The starting design was a nanobody of 121 residues, modelled against an SRPBCC domain-containing protein from Luteococcus sanguinis.

Target sequence: RVWAELTSSGTPRGWLYDTIATSDWQPGSRYEMRTEDGFLMIDGEVLESEAPNRLHLGFGCHWDAEVDAEEPGTLSYDLRSIGDATELTVTSADLGPATRASAEESNDEIYAGLKAQLES

Starting nanobody: QVQLVESGGGLVQAGGSLRLSCAASGFIDDSYITYWYRQAPGKEREWVAAINIAGGDTRYADSVKGRFTISRDNAKNTVYLQMNSLKPEDTAVYYCNVLDLSPGRPPKRYWGQGTQVTVSA

Modelled complex:
């Protein structure tokens, strides 16, 4: 069920600023995450998509001028089954300083929110 | 810390008008978008309208275009939703929401507590 949430399209992600993703989630395609009024928050290329275990994305962030000016990094989700549970590992790489600072400040809350949503 | 308080809801007959207010307090910096959402009983929350801090870029859901107008009074730190030609289908709790996009901070959404709008046939 974690995989389905990470690859959902057309519905707001409450754990990620209520952004709505648009993508077919196939390698080589693009994805965009926009607010409901159309403001682009995140986009990139789907680098790897190995259902249900791995999603590797280009990670371009656009919510302010400092973050928008930086080169895109990458973001990976790796899923591993442990008994009846799923372990999600979130990895980011090649982030510019402003994007890295924002991610480090916010990631714990974001992914705690994802976990809470899936366990409800 | 940002706090949002909605007001202006009530009971109105179909075809009538209401104006909702969203008063913000706390530190809201240079860049943010204010939204109105609504949620009818037993339904998912839906987006209604948006306005940026400059007040010139407004967006509306198709279901309310031409009937609702979002606006802003910077001196009062207040966003309004003027709702005209109301229909029973507009009955919902209306929420304001701020997406804070200020540089140097991660994006964050703040929600108000909601105000009830009831439109009778």
């Amino acid at each position: 069920r974690v995989w389905a949430e990470l690859t959902s399209s057309g519905t707001p992600r409450g754990w990620l600023y209520d952004t709505i993703a648009t993508s077919d989630w196939q390698p080589g395609s693009r994805y965009e995450m926009r607010t409901e009024d159309g403001f682009l928050m995140i986009d990139g290329e789907v680098l790897e998509s190995e259902a249900p275990n791995r999603l590797h994305l280009g990670f371009g962030c656009h919510w302010d001028a400092e973050v928008d000016a930086e080169e895109p990094g990458t973001l990976s989700y790796d899923l591993r089954s442990i008994g009846d549970a799923t372990e999600l590992t979130v990895t980011s790489a090649d982030l510019g300083p402003a994007t890295r600072a924002s991610a480090e400040e916010s990631n714990d809350e974001i992914y705690a929110g994802l976990k809470a949503q899936l366990e409800s | 810390q940002v706090q949002l308080v909605e007001s202006g809801g009530g009971l109105v007959q179909a075809g009538g008008s209401l104006r909702l207010s969203c008063a913000a307090s706390g530190f809201i910096d240079d860049s943010y978008i204010t939204y109105w959402y609504r949620q009818a009983p037993g339904k998912e929350r839906e987006w209604v309208a948006a306005i940026n801090i400059a007040g010139g870029d407004t967006r509306y859901a198709d279901s309310v275009k031409g009937r609702f107008t979002i606006s802003r009074d910077n001196a009062k730190n207040t966003v309004y939703l003027q709702m005209n030609s109301l229909k029973p289908e507009d009955t919902a709790v209306y929420y304001c929401n701020v997406l804070d996009l200020s540089p140097g901070r991660p994006p964050k959404r703040y929600w108000g507590q909601g105000t009830q709008v009831t439109v009778s046939a």

Residues are numbered sequentially along each chain, not by an antibody scheme. Binding was never measured, and all structures and outcomes described here were computed.

The nanobody sat on a hydrophobic patch ringed by acidic residues. In CDR3, Leu101 and Pro107 together covered the target's Tyr17, Phe39, Met41 and Trp63, while Pro106 lay against a target helix. The binder's Lys108 formed a salt bridge with target Glu109, and its Arg45 and Arg109 paired with target Asp18. Alongside, binder residues Ile33, Tyr35, Tyr37, Trp47, Ala50 and Arg59 met the target loop running from Thr35 to Phe39.

The predicted effect of the first mutation, Pro107 to Ser, was weaker binding. The proline had rested on target Tyr17, Met41 and Trp63, and the mutant could not be placed with confidence. A small polar side chain was probably a poor substitute for a rigid, nonpolar ring. The starting sequence remained the working design.

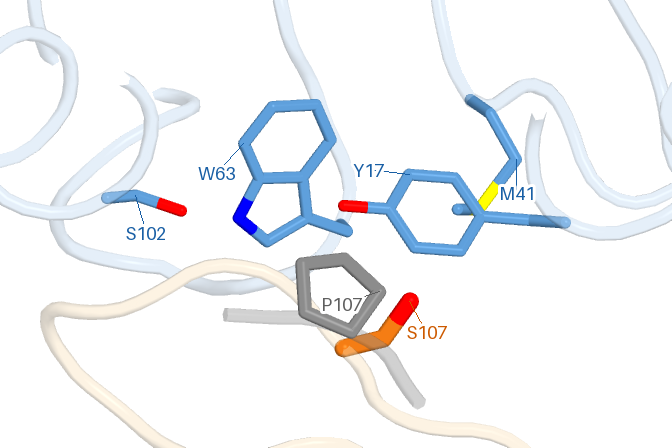
Pro107 to Ser is overlaid on the earlier pose, with the old side chain gray, the new one orange, and target Tyr17, Met41 and Trp63 blue. The close-ups each come from a single predicted structure, whose polar contacts are dashed; the text follows the consensus of the predictions, so the two can differ.

In silico, Arg59 to Gly with Pro107 to Trp lowered affinity. Arg59, in CDR2, had leaned on target Asp37, and glycine left no side chain to do so, while tryptophan may have been too large for the proline's place. No reliable complex emerged, and the two effects could not be separated.

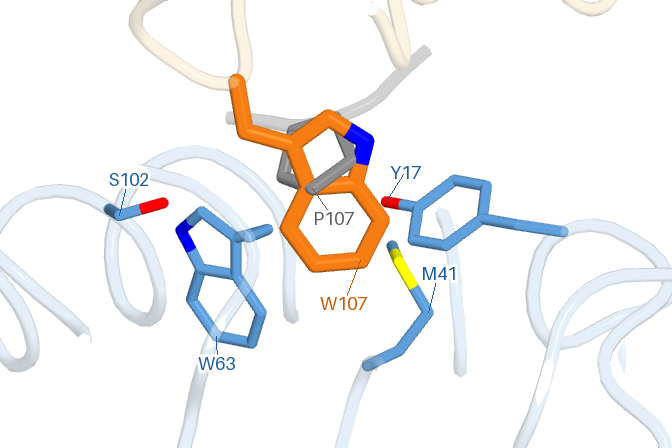
Pro107 to Trp is shown with target Tyr17, Met41 and Trp63.

Changing Tyr35 to Phe was expected to make binding weaker. This CDR1 tyrosine had hydrogen bonded to target Thr35 and Asp37, and the mutant's position was uncertain. Since phenylalanine lacks only the hydroxyl, those bonds probably helped to secure the target loop.

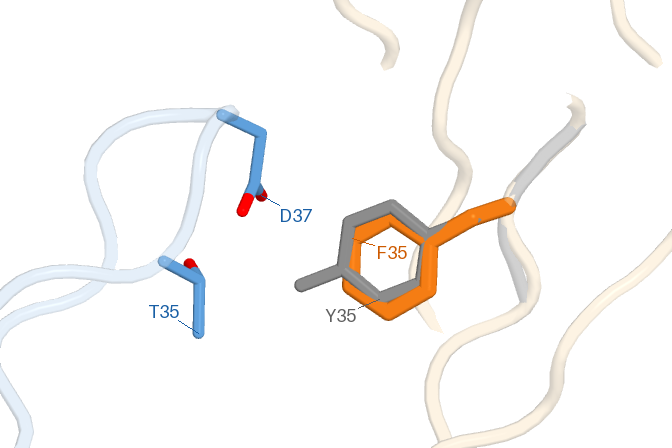
Tyr35 to Phe is overlaid on the earlier pose beside target Thr35 and Asp37.

After Leu101 to Phe and Gly104 to Val, predicted affinity was lower. Leu101 had fitted against target Phe39, Met41 and Trp63, whereas Gly104 only grazed Asp64 and Glu66. A larger ring might have crowded the patch, or valine might have strained the CDR3 loop, but there was no dependable structure to distinguish these possibilities.

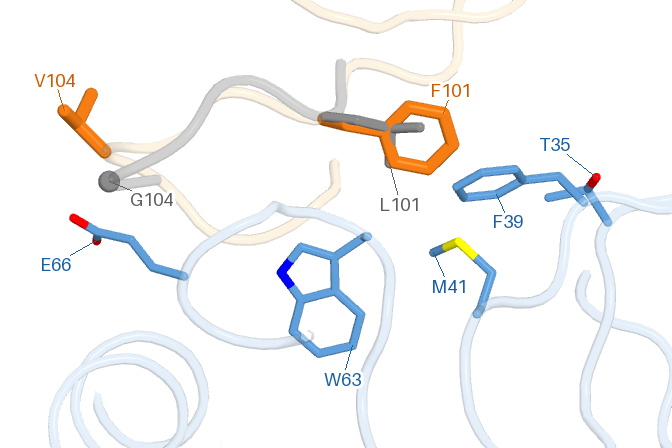
Leu101 to Phe and Gly104 to Val are shown with target Phe39, Met41, Trp63 and Glu66.

The expected result of Gly104 to Met with Pro107 to Tyr was weaker binding. Both mutations added bulk, one at the rim of the interface and one over target Tyr17, Met41 and Trp63. The binding mode was unresolved, as with the other replacements of Pro107, although the methionine may also have contributed.

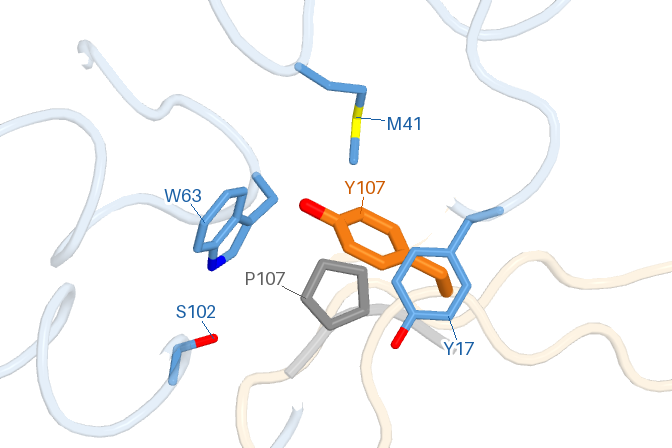
Pro107 to Tyr is shown against target Tyr17, Met41 and Trp63.

In silico, Pro106 to Ala raised affinity. Proline had touched Glu105 and Ser106 of the target helix. Alanine lay against Ser102 and Glu105 and made a backbone hydrogen bond to the latter, while the neighbouring binder Pro107 gained one to target Tyr17. Unlike proline, alanine has a backbone NH and no constraining ring, which may have let the loop settle better. This mutant became the working design.

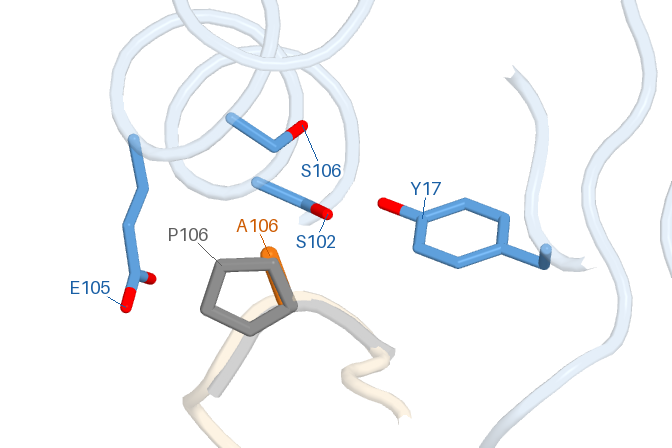
Pro106 to Ala is shown with target Tyr17, Ser102, Glu105 and Ser106.

Adding Lys108 to Arg was expected to make little difference to binding. In the working design the lysine now only brushed target Tyr17, whereas arginine formed a salt bridge with Glu109. The exchange conserved the charge, and the new contact brought no evident benefit, so lysine was retained.

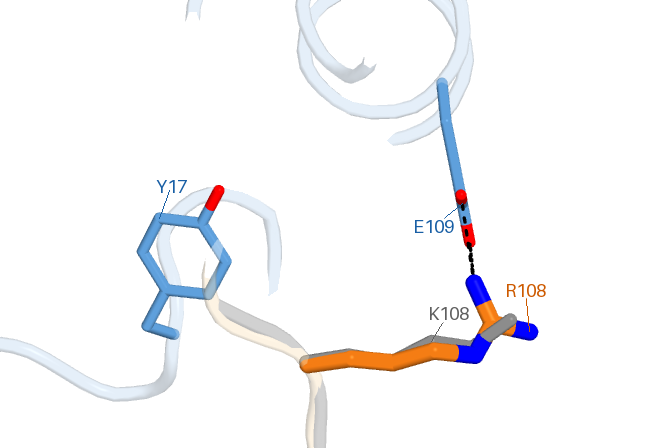
Lys108 to Arg is shown with target Tyr17 and Glu109.

After Leu99 to Thr and Ala106 to Val, computed affinity was much lower, and no convincing arrangement was found. Threonine offered less nonpolar surface where Leu99 had contacted target Met41, and branched valine may have crowded the target helix. Either could have been responsible.

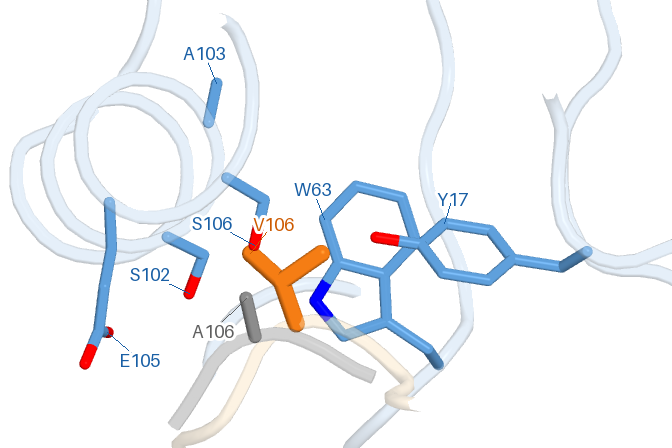
Ala106 to Val is shown near target Ser102, Ala103, Glu105 and Ser106.

Asp29 to Ser with Lys108 to Arg was predicted to leave binding neither stronger nor weaker. Binder position 29 had no lasting contact with the target as either residue, and arginine again paired with target Glu109. Neither mutation was carried forward.

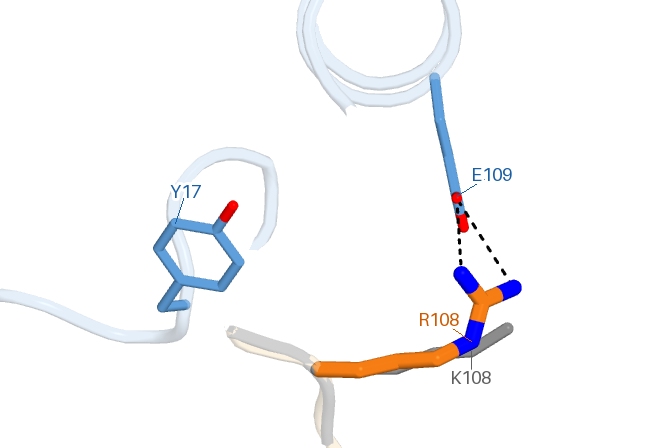
Lys108 to Arg is shown in this double mutant beside target Tyr17 and Glu109.

In silico, Tyr35 to Phe with Arg109 to Leu lowered affinity sharply. Arg109 had formed a salt bridge with target Asp18 and a hydrogen bond to the backbone of Tyr17, neither of which a leucine side chain can supply. The mutant also lacked the Tyr35 hydroxyl and could not be positioned reliably, plausibly because two polar anchors had gone at once.

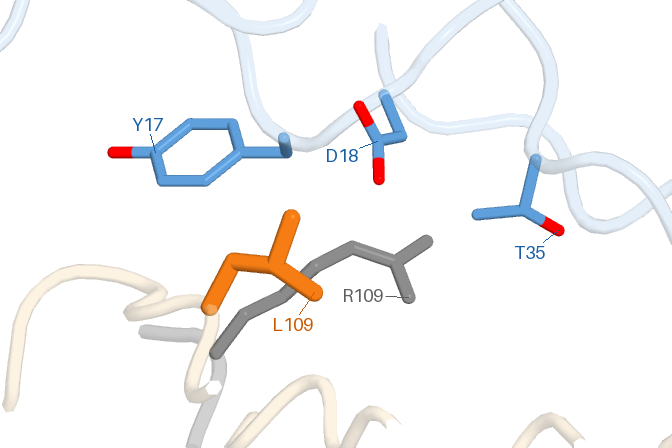
Arg109 to Leu is shown with target Tyr17, Asp18 and Thr35.

Introducing Arg59 to Leu and Leu99 to Val was expected to make binding far weaker. The first removed a positive charge beside target Asp37, and the second shortened the side chain that had reached Met41. The complex was poorly defined, and neither position had been changed alone, so their shares in the loss were unknown.

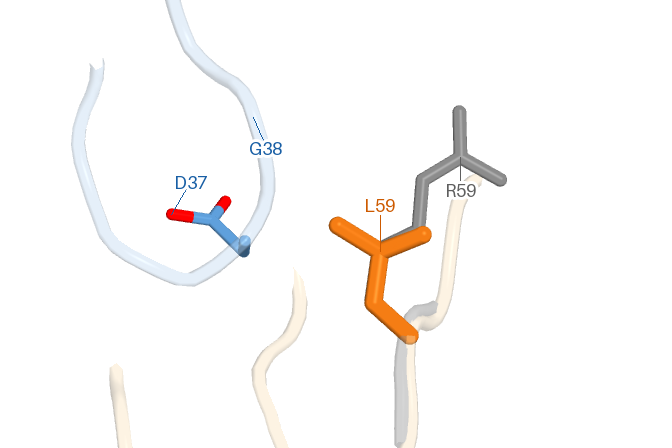
Arg59 to Leu is overlaid on the earlier pose next to target Asp37 and Gly38.

After Leu101 to Phe and Pro107 to Leu, predicted affinity was much lower. The original pair had covered target Tyr17, Phe39, Met41 and Trp63. Both replacements were hydrophobic, yet no trustworthy fit was obtained, suggesting that this patch required a particular shape as well as a nonpolar surface.

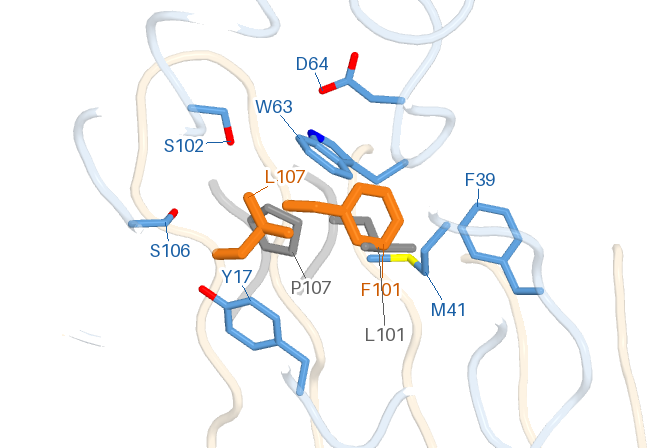
Leu101 to Phe and Pro107 to Leu are shown with target Tyr17, Phe39, Met41 and Trp63.

The modelled effect of Ala106 to Tyr was far weaker binding. Alanine had sat close enough to target Ser102 and Glu105 to form a backbone hydrogen bond, and the mutant had no well-defined placement. There was probably too little room against the helix for an aromatic ring.

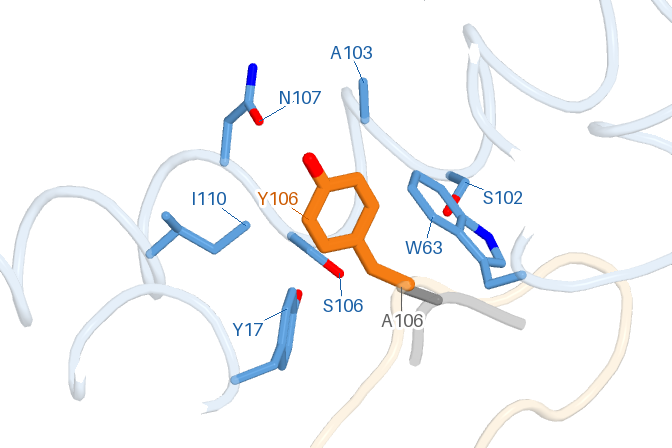
Ala106 to Tyr is shown among target Tyr17, Trp63, Ser102 and Ser106.

In silico, Tyr32 to Arg with Ile33 to Arg raised affinity. Arg33 preserved the isoleucine's contact with target Phe39 and added a salt bridge to Asp37, as suits a long aliphatic chain with a charged tip. Binder position 32 made no persistent contact before or after, and Pro107 lost its backbone hydrogen bond to target Tyr17. Arg33 was the more obvious explanation, although it was not tested alone. Both mutations entered the working design.

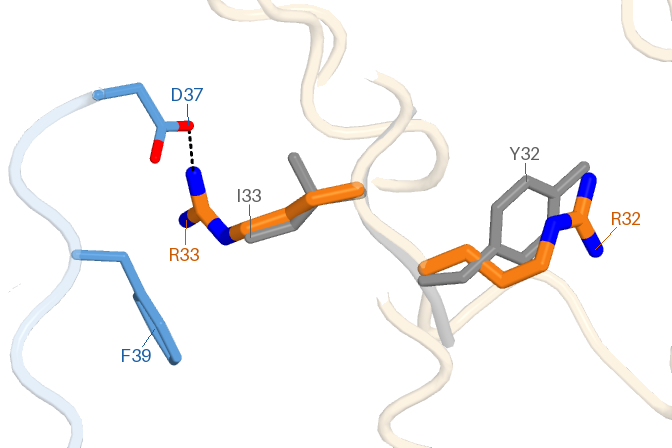
Tyr32 to Arg and Ile33 to Arg are shown with target Asp37 and Phe39.

Changing Lys108 to Asn was expected to make binding much weaker. Lysine had only skimmed target Tyr17 and Glu109, and asparagine kept just the light contact with Tyr17, so the contacts did not explain the size of the loss. Because arginine had been tolerated, a positive charge near Glu109 may have been what mattered.

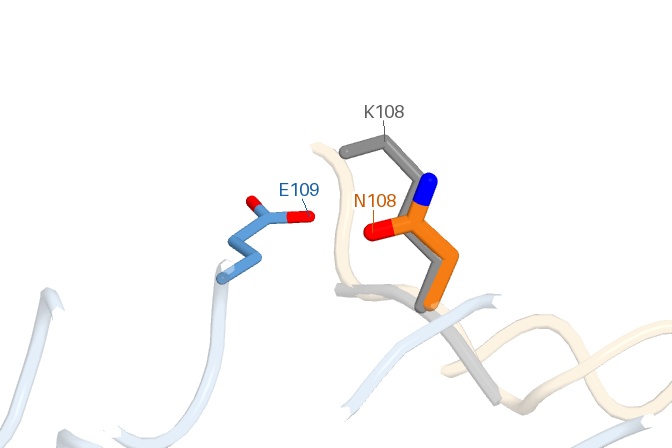
Lys108 to Asn is shown with target Glu109.

After Arg105 to His and Ala106 to Asn, computed affinity was far lower. Asparagine hydrogen bonded to target Ser102, Glu105 and Ser106, but histidine gave up the arginine's glancing contacts with Trp63, Asp64 and Glu105, and binder Trp47 lost its contact with target Asp37. The new bonds may not have repaid the cost of burying a larger polar group, or of removing a positive charge near acidic residues.

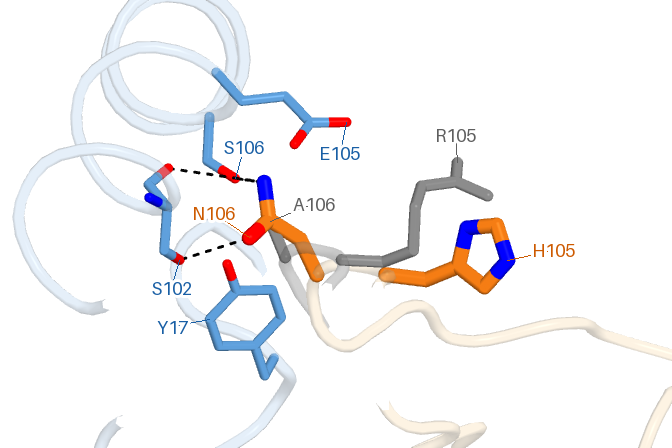
Arg105 to His and Ala106 to Asn are shown with target Ser102, Glu105 and Ser106.

The predicted effect of Gly55 to Asp with Arg109 to Lys was stronger binding. Position 55, in CDR2, had no stable target contact in either form. Lys109 still lay against target Tyr17 and paired with Asp18, but lacked the arginine's hydrogen bond to the Tyr17 backbone. Elsewhere in the binder, Leu99 gained contact with Tyr17, and the backbones of Gly104 and Pro107 bonded to target Asp64 and Tyr17, respectively. The slimmer lysine may have let CDR3 sit more closely, though neither mutation was isolated. Both were kept.

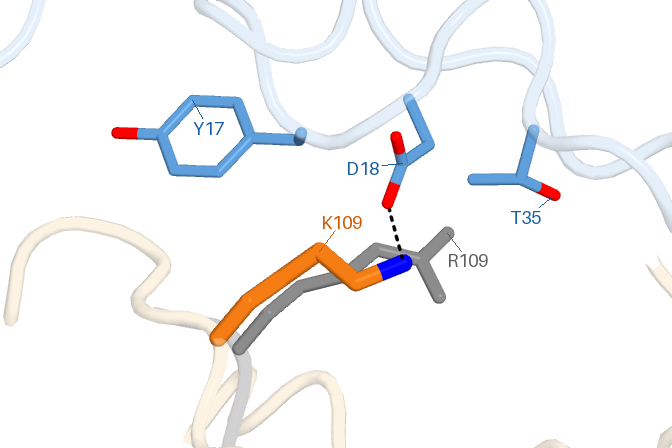
Arg109 to Lys is shown with target Tyr17, Asp18 and Thr35.

This mutant was the best design overall, carrying Tyr32 to Arg, Ile33 to Arg, Gly55 to Asp, Pro106 to Ala and Arg109 to Lys. It was predicted to bind far better than the starting nanobody, with moderate confidence in the modelled interface.

Final nanobody: QVQLVESGGGLVQAGGSLRLSCAASGFIDDSRRTYWYRQAPGKEREWVAAINIADGDTRYADSVKGRFTISRDNAKNTVYLQMNSLKPEDTAVYYCNVLDLSPGRAPKKYWGQGTQVTVSA

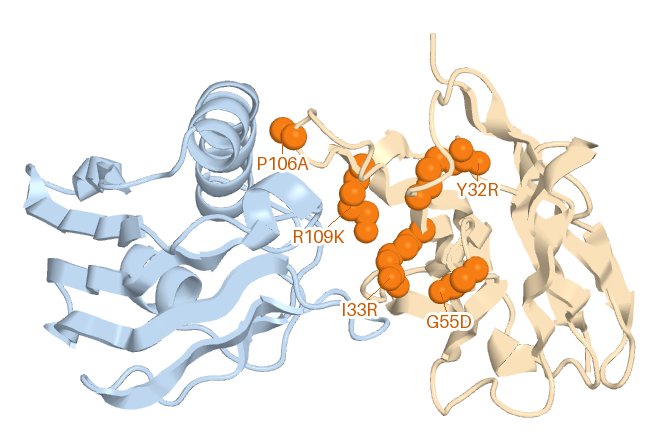
The final complex is shown with the target pale blue, the binder pale orange and the side chains that differ from the start as orange spheres.

Taken together, the predictions favoured a binder whose CDR3 fitted closely over the target's Tyr17, Phe39, Met41 and Trp63, using Leu99, Leu101 and Pro107, with a small alanine at 106 against the helix. Around this core they favoured the Tyr35 hydroxyl directed at target Asp37, and positive side chains facing the acidic rim: Arg33 and Arg59 at Asp37, Arg105 at Glu105, lysine or arginine at 108 near Glu109, and Lys109 at Asp18. The evidence was firmest for binder positions 35, 106, 107 and 108, which were each mutated alone. The changes to avoid, on these predictions, were adding bulk at 106, replacing Pro107, removing the Tyr35 hydroxyl or the charge at 108 and, less certainly, reshaping the two leucines or neutralising the other basic residues at the interface.